Side-chain swaps in a minibinder against CtsR

The target is the transcriptional regulator CtsR from Bacillota.

Target sequence: MPRITNIIERFIKEMLEETENGIIEIGRNELAEQFGCAPSQINYVLTTRFTPYKGYYIESRRGGGGYIKIMKVGIEEDQDIGNLIINVIGDSITKNKAYHLIEGLREENIISKREEMLMKAAIEDTALASVTTRRNDLRADILKNMLLILIR

Starting binder: GLEEVIAYIFFLNFKALKKIKNKKEKKELKKIFKKVKKFDKFLSEYVKRKENGEKVSDKDFKKFIKEKISFMKENPELYGNGLKKLKKLLK

Modelled complex:
């Protein structure tokens, strides 16, 4: 039984494969019109099937029917430093270990000073105060997600 | 698989419409534009009815595929190697 969300996913992947640079720009309303579906179904596909963890980056522009830019993020064959760092973070990380990792990335000029400050603030205990269990697991997930975007 | 075929036909239609939009000055291109839009409408309705559990005729889909292939043969400048790939997916 065909599902429109699977069809939309395959369509976007085909468009990305055809481009030279792995980047497409398209309107959400344009996609919804083509597939005869609600824009919310397009949003569902984008948020569940085209995530940074799956190797995609989506940039949205406000207004005009929600124009989007979808980018296939390539990880270089030669020992991508991002992959190594993500493996070091693992499934769980303490605040102090995360701080040391972030500071090291700044010292190696892999991230900017502003990026360092924002990342520290985002994974700080005060930012995660509403989480009472598995806080270190969440910290690791957040840190990995940020690094997948920053280290390309 | 069926999702692959449908997704690829949507992709072929999208590319053809983009090419036509850039050259809207000719009257014959308006007819082609309308025909490709009709293909999209059939596919979207077909998928919608299948998702809703409706009985949808296999004959109608096979007729659609024959019509789409014939249209692609009549308009090869719109499709490049797309017909060859579509035929592979249909096997």
């Amino acid at each position: 039984m065909p599902r429109i969300t699977n069809i939309i996913e395959r369509f976007i992947k085909e468009m990305l494969e055809e481009t030279e640079n792995g980047i497409i720009e398209i309107g959400r309303n344009e996609l919804a019109e083509q597939f005869g579906c609600a824009p919310s179904q397009i949003n569902y596909v984008l948020t569940t099937r085209f995530t940074p963890y799956k190797g995609y980056y989506i940039e949205s522009r406000r207004g005009g029917g929600g124009y989007i830019k979808i980018m296939k993020v390539g990880i270089e064959e030669d020992q991508d430093i991002g992959n190594l760092i993500i493996n070091v973070i693992g499934d769980s990380i303490t605040k102090n270990k995360a701080y040391h990792l972030i500071e090291g990335l700044r010292e190696e000029n892999i991230i900017s000073k502003r990026e360092e400050m924002l990342m520290k603030a985002a994974i700080e205990d005060t930012a995660l105060a509403s989480v009472t269990t598995r806080r270190n697991d969440l910290r690791a997930d957040i840190l990995k997600n940020m690094l997948l975007i920053l280290i390309r | 698989g069926l999702e692959e075929v449908i997704a690829y036909i949507f992709f072929l239609n999208f590319k053809a419409l983009k090419k036509i939009k850039n050259k809207k000055e000719k009257k014959e291109l308006k007819k082609i534009f309308k025909k490709v839009k009709k293909f999209d409408k059939f596919l979207s309705e077909y998928v919608k009815r299948k998702e809703n559990g409706e009985k949808v005729s296999d004959k109608d889909f096979k007729k659609f595929i024959k019509e789409k292939i014939s249209f692609m043969k009549e308009n090869p400048e719109l499709y490049g190697n797309g017909l060859k790939k579509l035929k592979k997916l249909l096997k």

All structures are computed, and every effect comes from comparing predicted interfaces rather than from measurement.

In trial 1, F14Y+D40N leaves predicted affinity similar to that of the starting design. On binder helix 1, F14 rests against target F11, M15, I26, E30 and Q34. Tyrosine keeps all but Q34 and adds a hydrogen bond to E30. On helix 2, N40 hydrogen-bonds to target Q34, which D40 only grazed, but binder S44 loses target F35. Gains and losses may cancel, and the starting design stays.

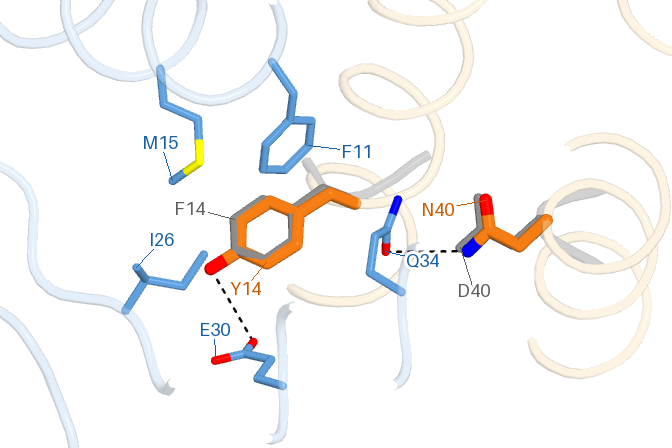
F14Y+D40N near target F11, M15, I26, E30 and Q34, with old side chains gray, new ones orange and target residues blue. In every panel, a dashed line is a polar contact in that particular model; the text follows the consensus of the predictions, so the two can differ.

Trial 2, Y8H+E51D, is predicted to bind far more loosely. Binder H8 keeps the tyrosine's contact with target E14 and adds a hydrogen bond. Binder E51, on helix 2, lay against target R3 and I4 and hydrogen-bonded to the I4 backbone, whereas D51 only brushes M1, P2 and R3. Aspartate has the same charge but is one carbon shorter, so lost reach is a plausible cause.

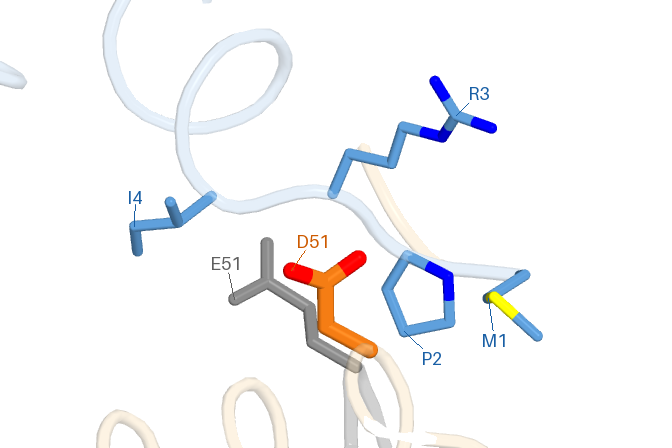
E51D beside target M1, P2, R3 and I4.

In trial 3, the D40Q+E51R variant, modelled recognition of the target is far poorer. No reliable binding arrangement emerges, so the new contacts are unknown. Arginine cannot accept the backbone hydrogen bond as E51 did, and it brings positive charge toward target R3, although D40Q may also contribute.

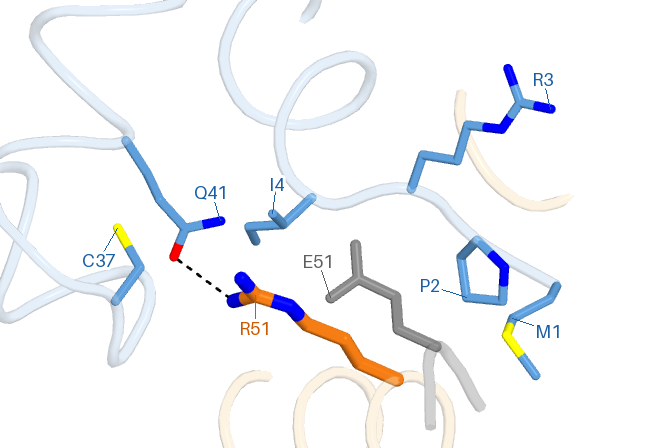
E51R with target M1, P2, R3, I4, C37 and Q41.

From trial 4, it would seem that F11T+K15R leaves predicted affinity lower. Binder F11, on helix 1, spans target F11, E14, M15 and E18, but the smaller threonine reaches only the first two. Binder F10 also loses target F11. Since R15 preserves the lysine's salt bridge to target E18, reduced nonpolar contact is the likelier explanation.

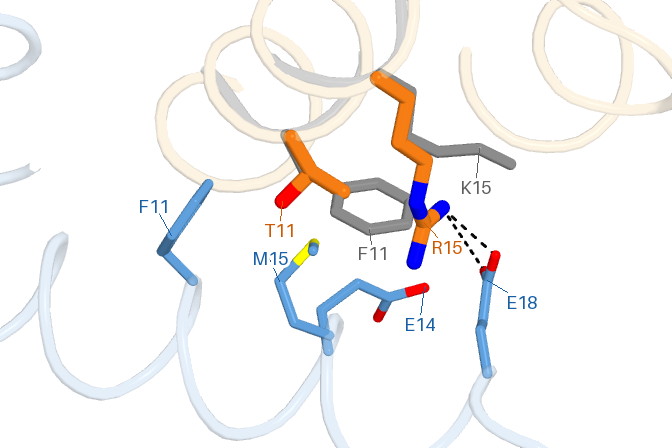
F11T+K15R facing target F11, E14, M15 and E18.

For trial 5, F14Y+K48F, the predicted outcome is essentially no change in affinity. Binder Y14 holds target F11, M15 and I26 but not E30 or Q34, and binder K18 loses its salt bridge to E30. Binder K48 only skimmed target G36, and phenylalanine there finds no lasting partner. The starting design remains the best design so far.

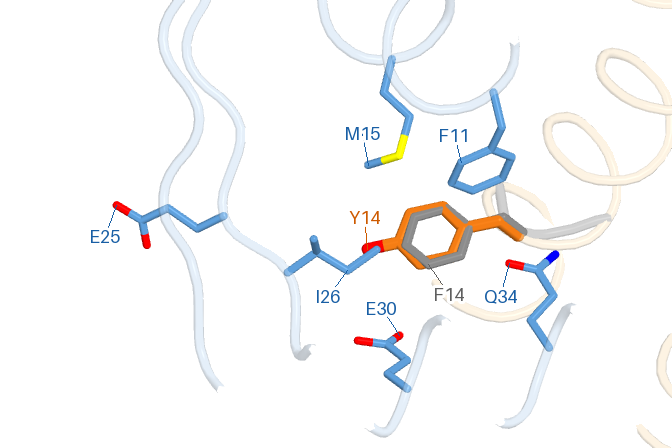
F14Y among target F11, M15, E25, I26, E30 and Q34.

The Y8F+E51P variant of trial 6 is expected to bind worse and is dropped. Binder F8 still lies against target E14, but P51 gives up R3 and I4 and just grazes M1. Other contacts shift: target P2 meets binder I6 instead of K50, and binder S44 trades packing against target F35 for a hydrogen bond to its backbone. The missing glutamate contacts are again suspect, and proline may also disturb helix 2.

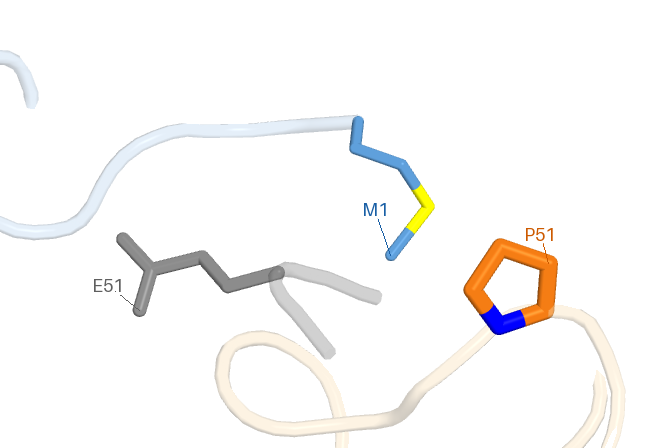
E51P near target M1, with the old binder superposed on the new pose.

Trial 7, I6T+K37L, has far lower predicted affinity than the best design so far. The model cannot place this variant with confidence. Binder I6 made a hydrophobic contact with target I7, and binder K37 formed a salt bridge with target E33. Threonine is smaller and more polar, and leucine is uncharged, so either swap could be responsible.

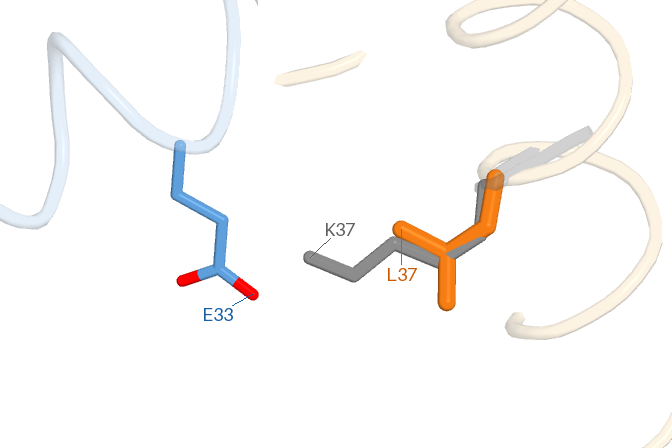
K37L opposite target E33, with the variant superposed on the earlier design's pose.

Trial 8, E3T+F10H, is modelled as binding far more loosely. It too yields no dependable complex. Binder E3 touched target P2, N6 and I7, with hydrogen bonds to N6 and the R3 backbone that threonine may be too short to make. Binder F10 sat against target I7, F11, Q34 and F35, a largely hydrophobic patch that probably suits histidine less well. The two effects cannot be separated.

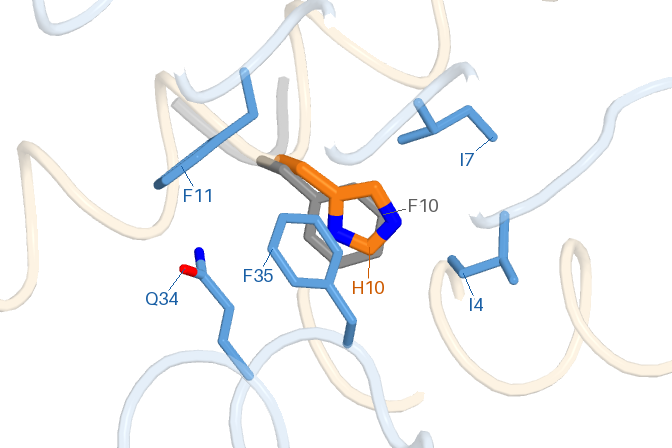
F10H with target I4, I7, F11, Q34 and F35, the variant superposed on the earlier design's pose.

In trial 9, the F14Y+D40S variant, computed recognition of the target is poorer. Binder Y14 keeps target F11, M15 and Q34 but misses I26 and E30, and binder F10 loses its backbone hydrogen bond to Q34. S40, like the aspartate, hardly reaches Q34. F14Y was tolerated with other partners, which points tentatively to the serine or to this pairing.

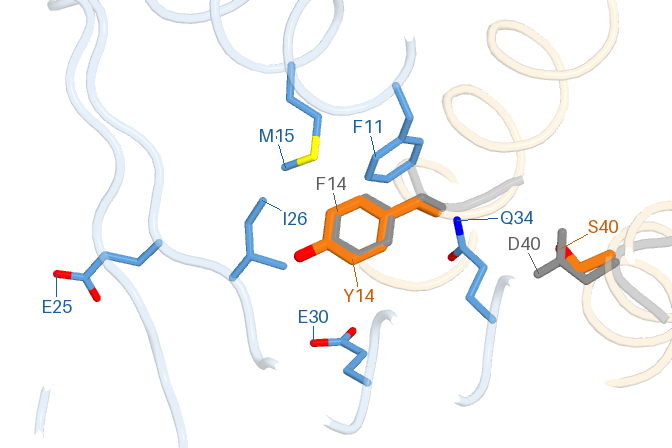
F14Y+D40S with target F11, M15, E25, I26, E30 and Q34.

Trial 10 suggests that F11A+F14L leaves predicted affinity far lower. The two binder rings together covered target F11, E14, M15, E18, I26, E30 and Q34, while their replacements touch only F11. Binder A7 gains a contact with that same residue, but binder K18 loses its salt bridge to target E30. The smaller side chains probably leave too much of this surface uncovered.

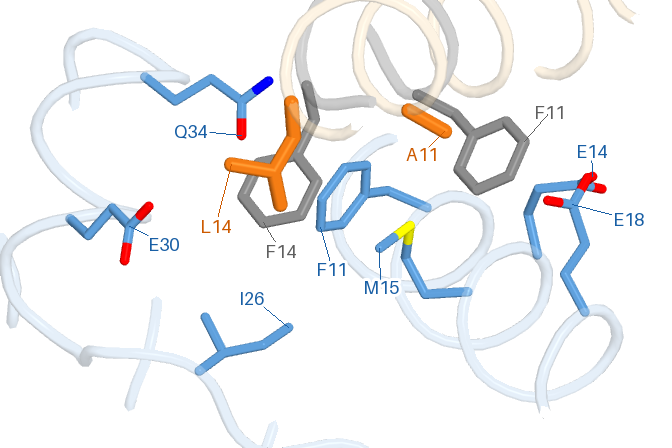
F11A+F14L opposite target F11, E14, M15, E18, I26, E30 and Q34.

For trial 11, V56T+K68Y, the predicted outcome is a gain of affinity. Binder position 56 lies in a loop and position 68 in helix 3, and neither touches the target consistently before or after. The contacts do not explain the gain. Both swaps are carried forward in the best design so far.

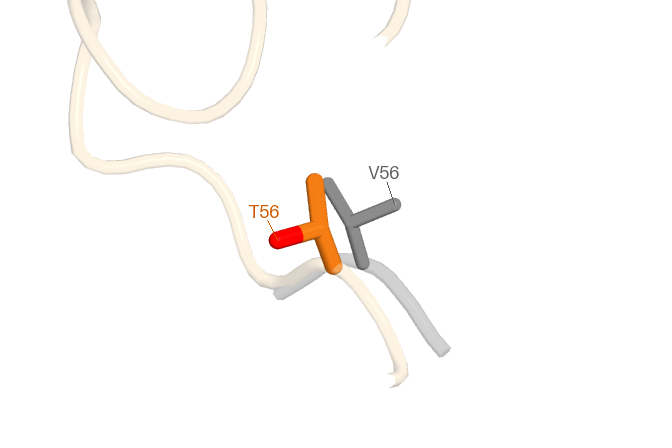
V56T, with no target residue close enough to be drawn.

The F11W+K85R variant of trial 12 brings no clear gain or loss in predicted binding. Binder W11 covers the same target residues as phenylalanine and adds a hydrogen bond to E18. On helix 4, R85 maintains the lysine's salt bridge to target E14, though binder Y8 loses touch with E14. Conserving a large ring and a positive charge appears to be tolerated, but the swaps are not kept.

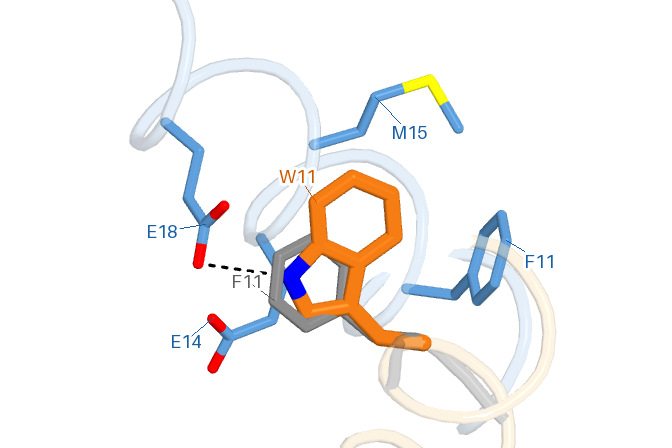
F11W against target F11, E14, M15 and E18.

Trial 13, F14R+K15E, has far lower computed affinity than the best design so far. Binder R14 still touches target F11, M15 and I26 and forms a salt bridge with E30, but it places a charge beside hydrophobic residues. Binder E15 loses the lysine's salt bridge to target E18 and may repel that residue. Either swap could outweigh the new ion pair.

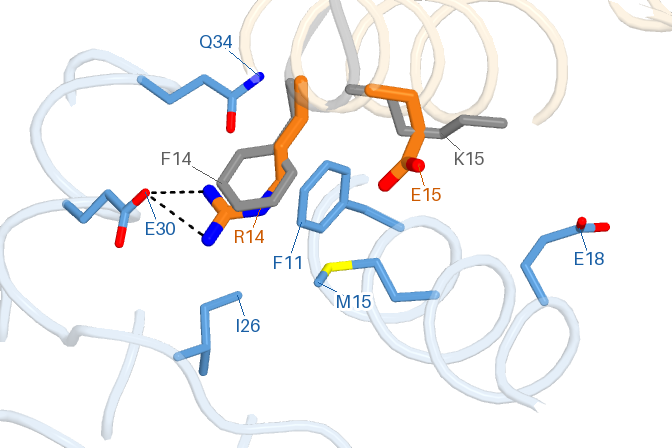
F14R+K15E with target F11, M15, E18, I26, E30 and Q34.

Trial 14 returns to F14Y+D40N, now alongside V56T+K68Y, and is predicted to bind more tightly. Binder Y14 retains all the phenylalanine's partners. In this background binder D40 hydrogen-bonds to target Q34, whereas N40 only brushes it, so the contacts offer no explanation. The contrast with trial 1 may reflect the changed background or variation between predictions. Both swaps are carried forward.

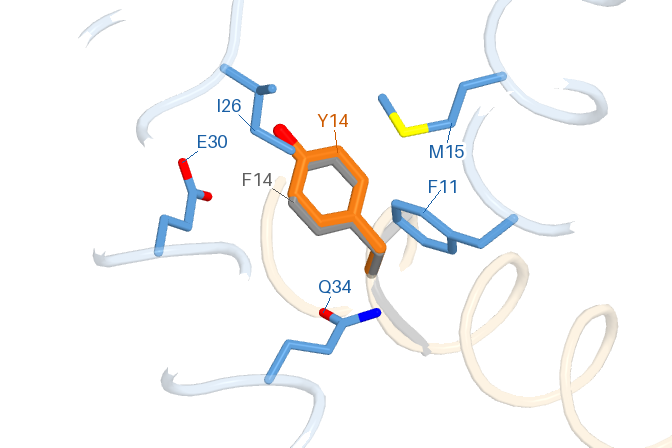
F14Y against target F11, M15, I26, E30 and Q34.

In trial 15, the K18E+K38E variant, modelled recognition of the target is better. Binder K18, on helix 1, was by now only grazing target E30, and neither glutamate makes a lasting contact, nor did K38 on helix 2. Binder S44 regains target F35, while binder F10 loses its backbone hydrogen bond to Q34. Reducing the binder's positive charge might help indirectly, but the contacts give no clear reason. Both swaps are kept.

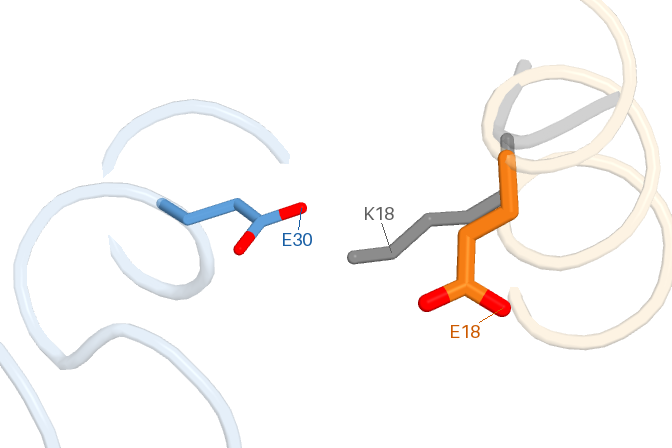
K18E near target E30.

The best design overall carries F14Y+K18E+K38E+D40N+V56T+K68Y. Its modelled interface is confident, and its predicted binding is far better than at the start, although Y14 is the only new residue in steady contact with the target.

Final binder: GLEEVIAYIFFLNYKALEKIKNKKEKKELKKIFKKVKEFNKFLSEYVKRKENGEKTSDKDFKKFIKEYISFMKENPELYGNGLKKLKKLLK

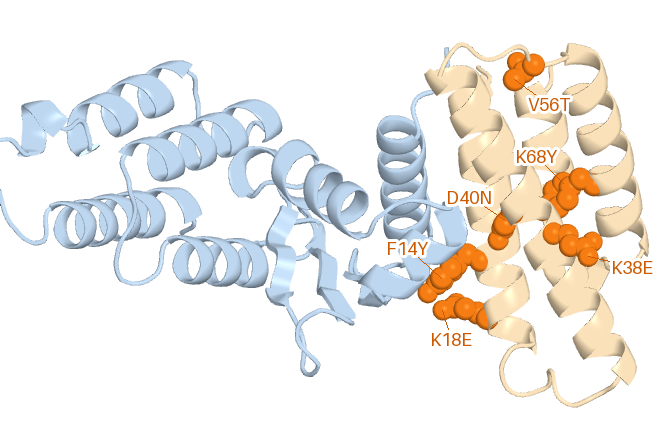
The whole final complex, with the target pale blue, the binder pale orange and side chains that differ from the start shown as orange spheres.

The predictions favor a binder whose helix 1 lays large aromatic side chains across target I7, F11, M15, I26 and F35: phenylalanine at binder position 10, phenylalanine or tryptophan at 11, and tyrosine or phenylalanine at 14. Binder I6, A7 and V47 add nonpolar contact with target I7. The favored designs retain glutamates at binder positions 3 and 51, which hydrogen-bond to the backbone near the target's N terminus, and positive side chains at 15, 37 and 85, which pair with target E18, E33 and E14, respectively.

Because every swap came in a pair, these individual preferences are inferences. With that caveat, the predictions argue against shrinking the aromatic side chains or making them charged, replacing E51, reversing the charge at 15, and making either I6T+K37L or E3T+F10H. They leave the most room for change at binder positions with little direct target contact.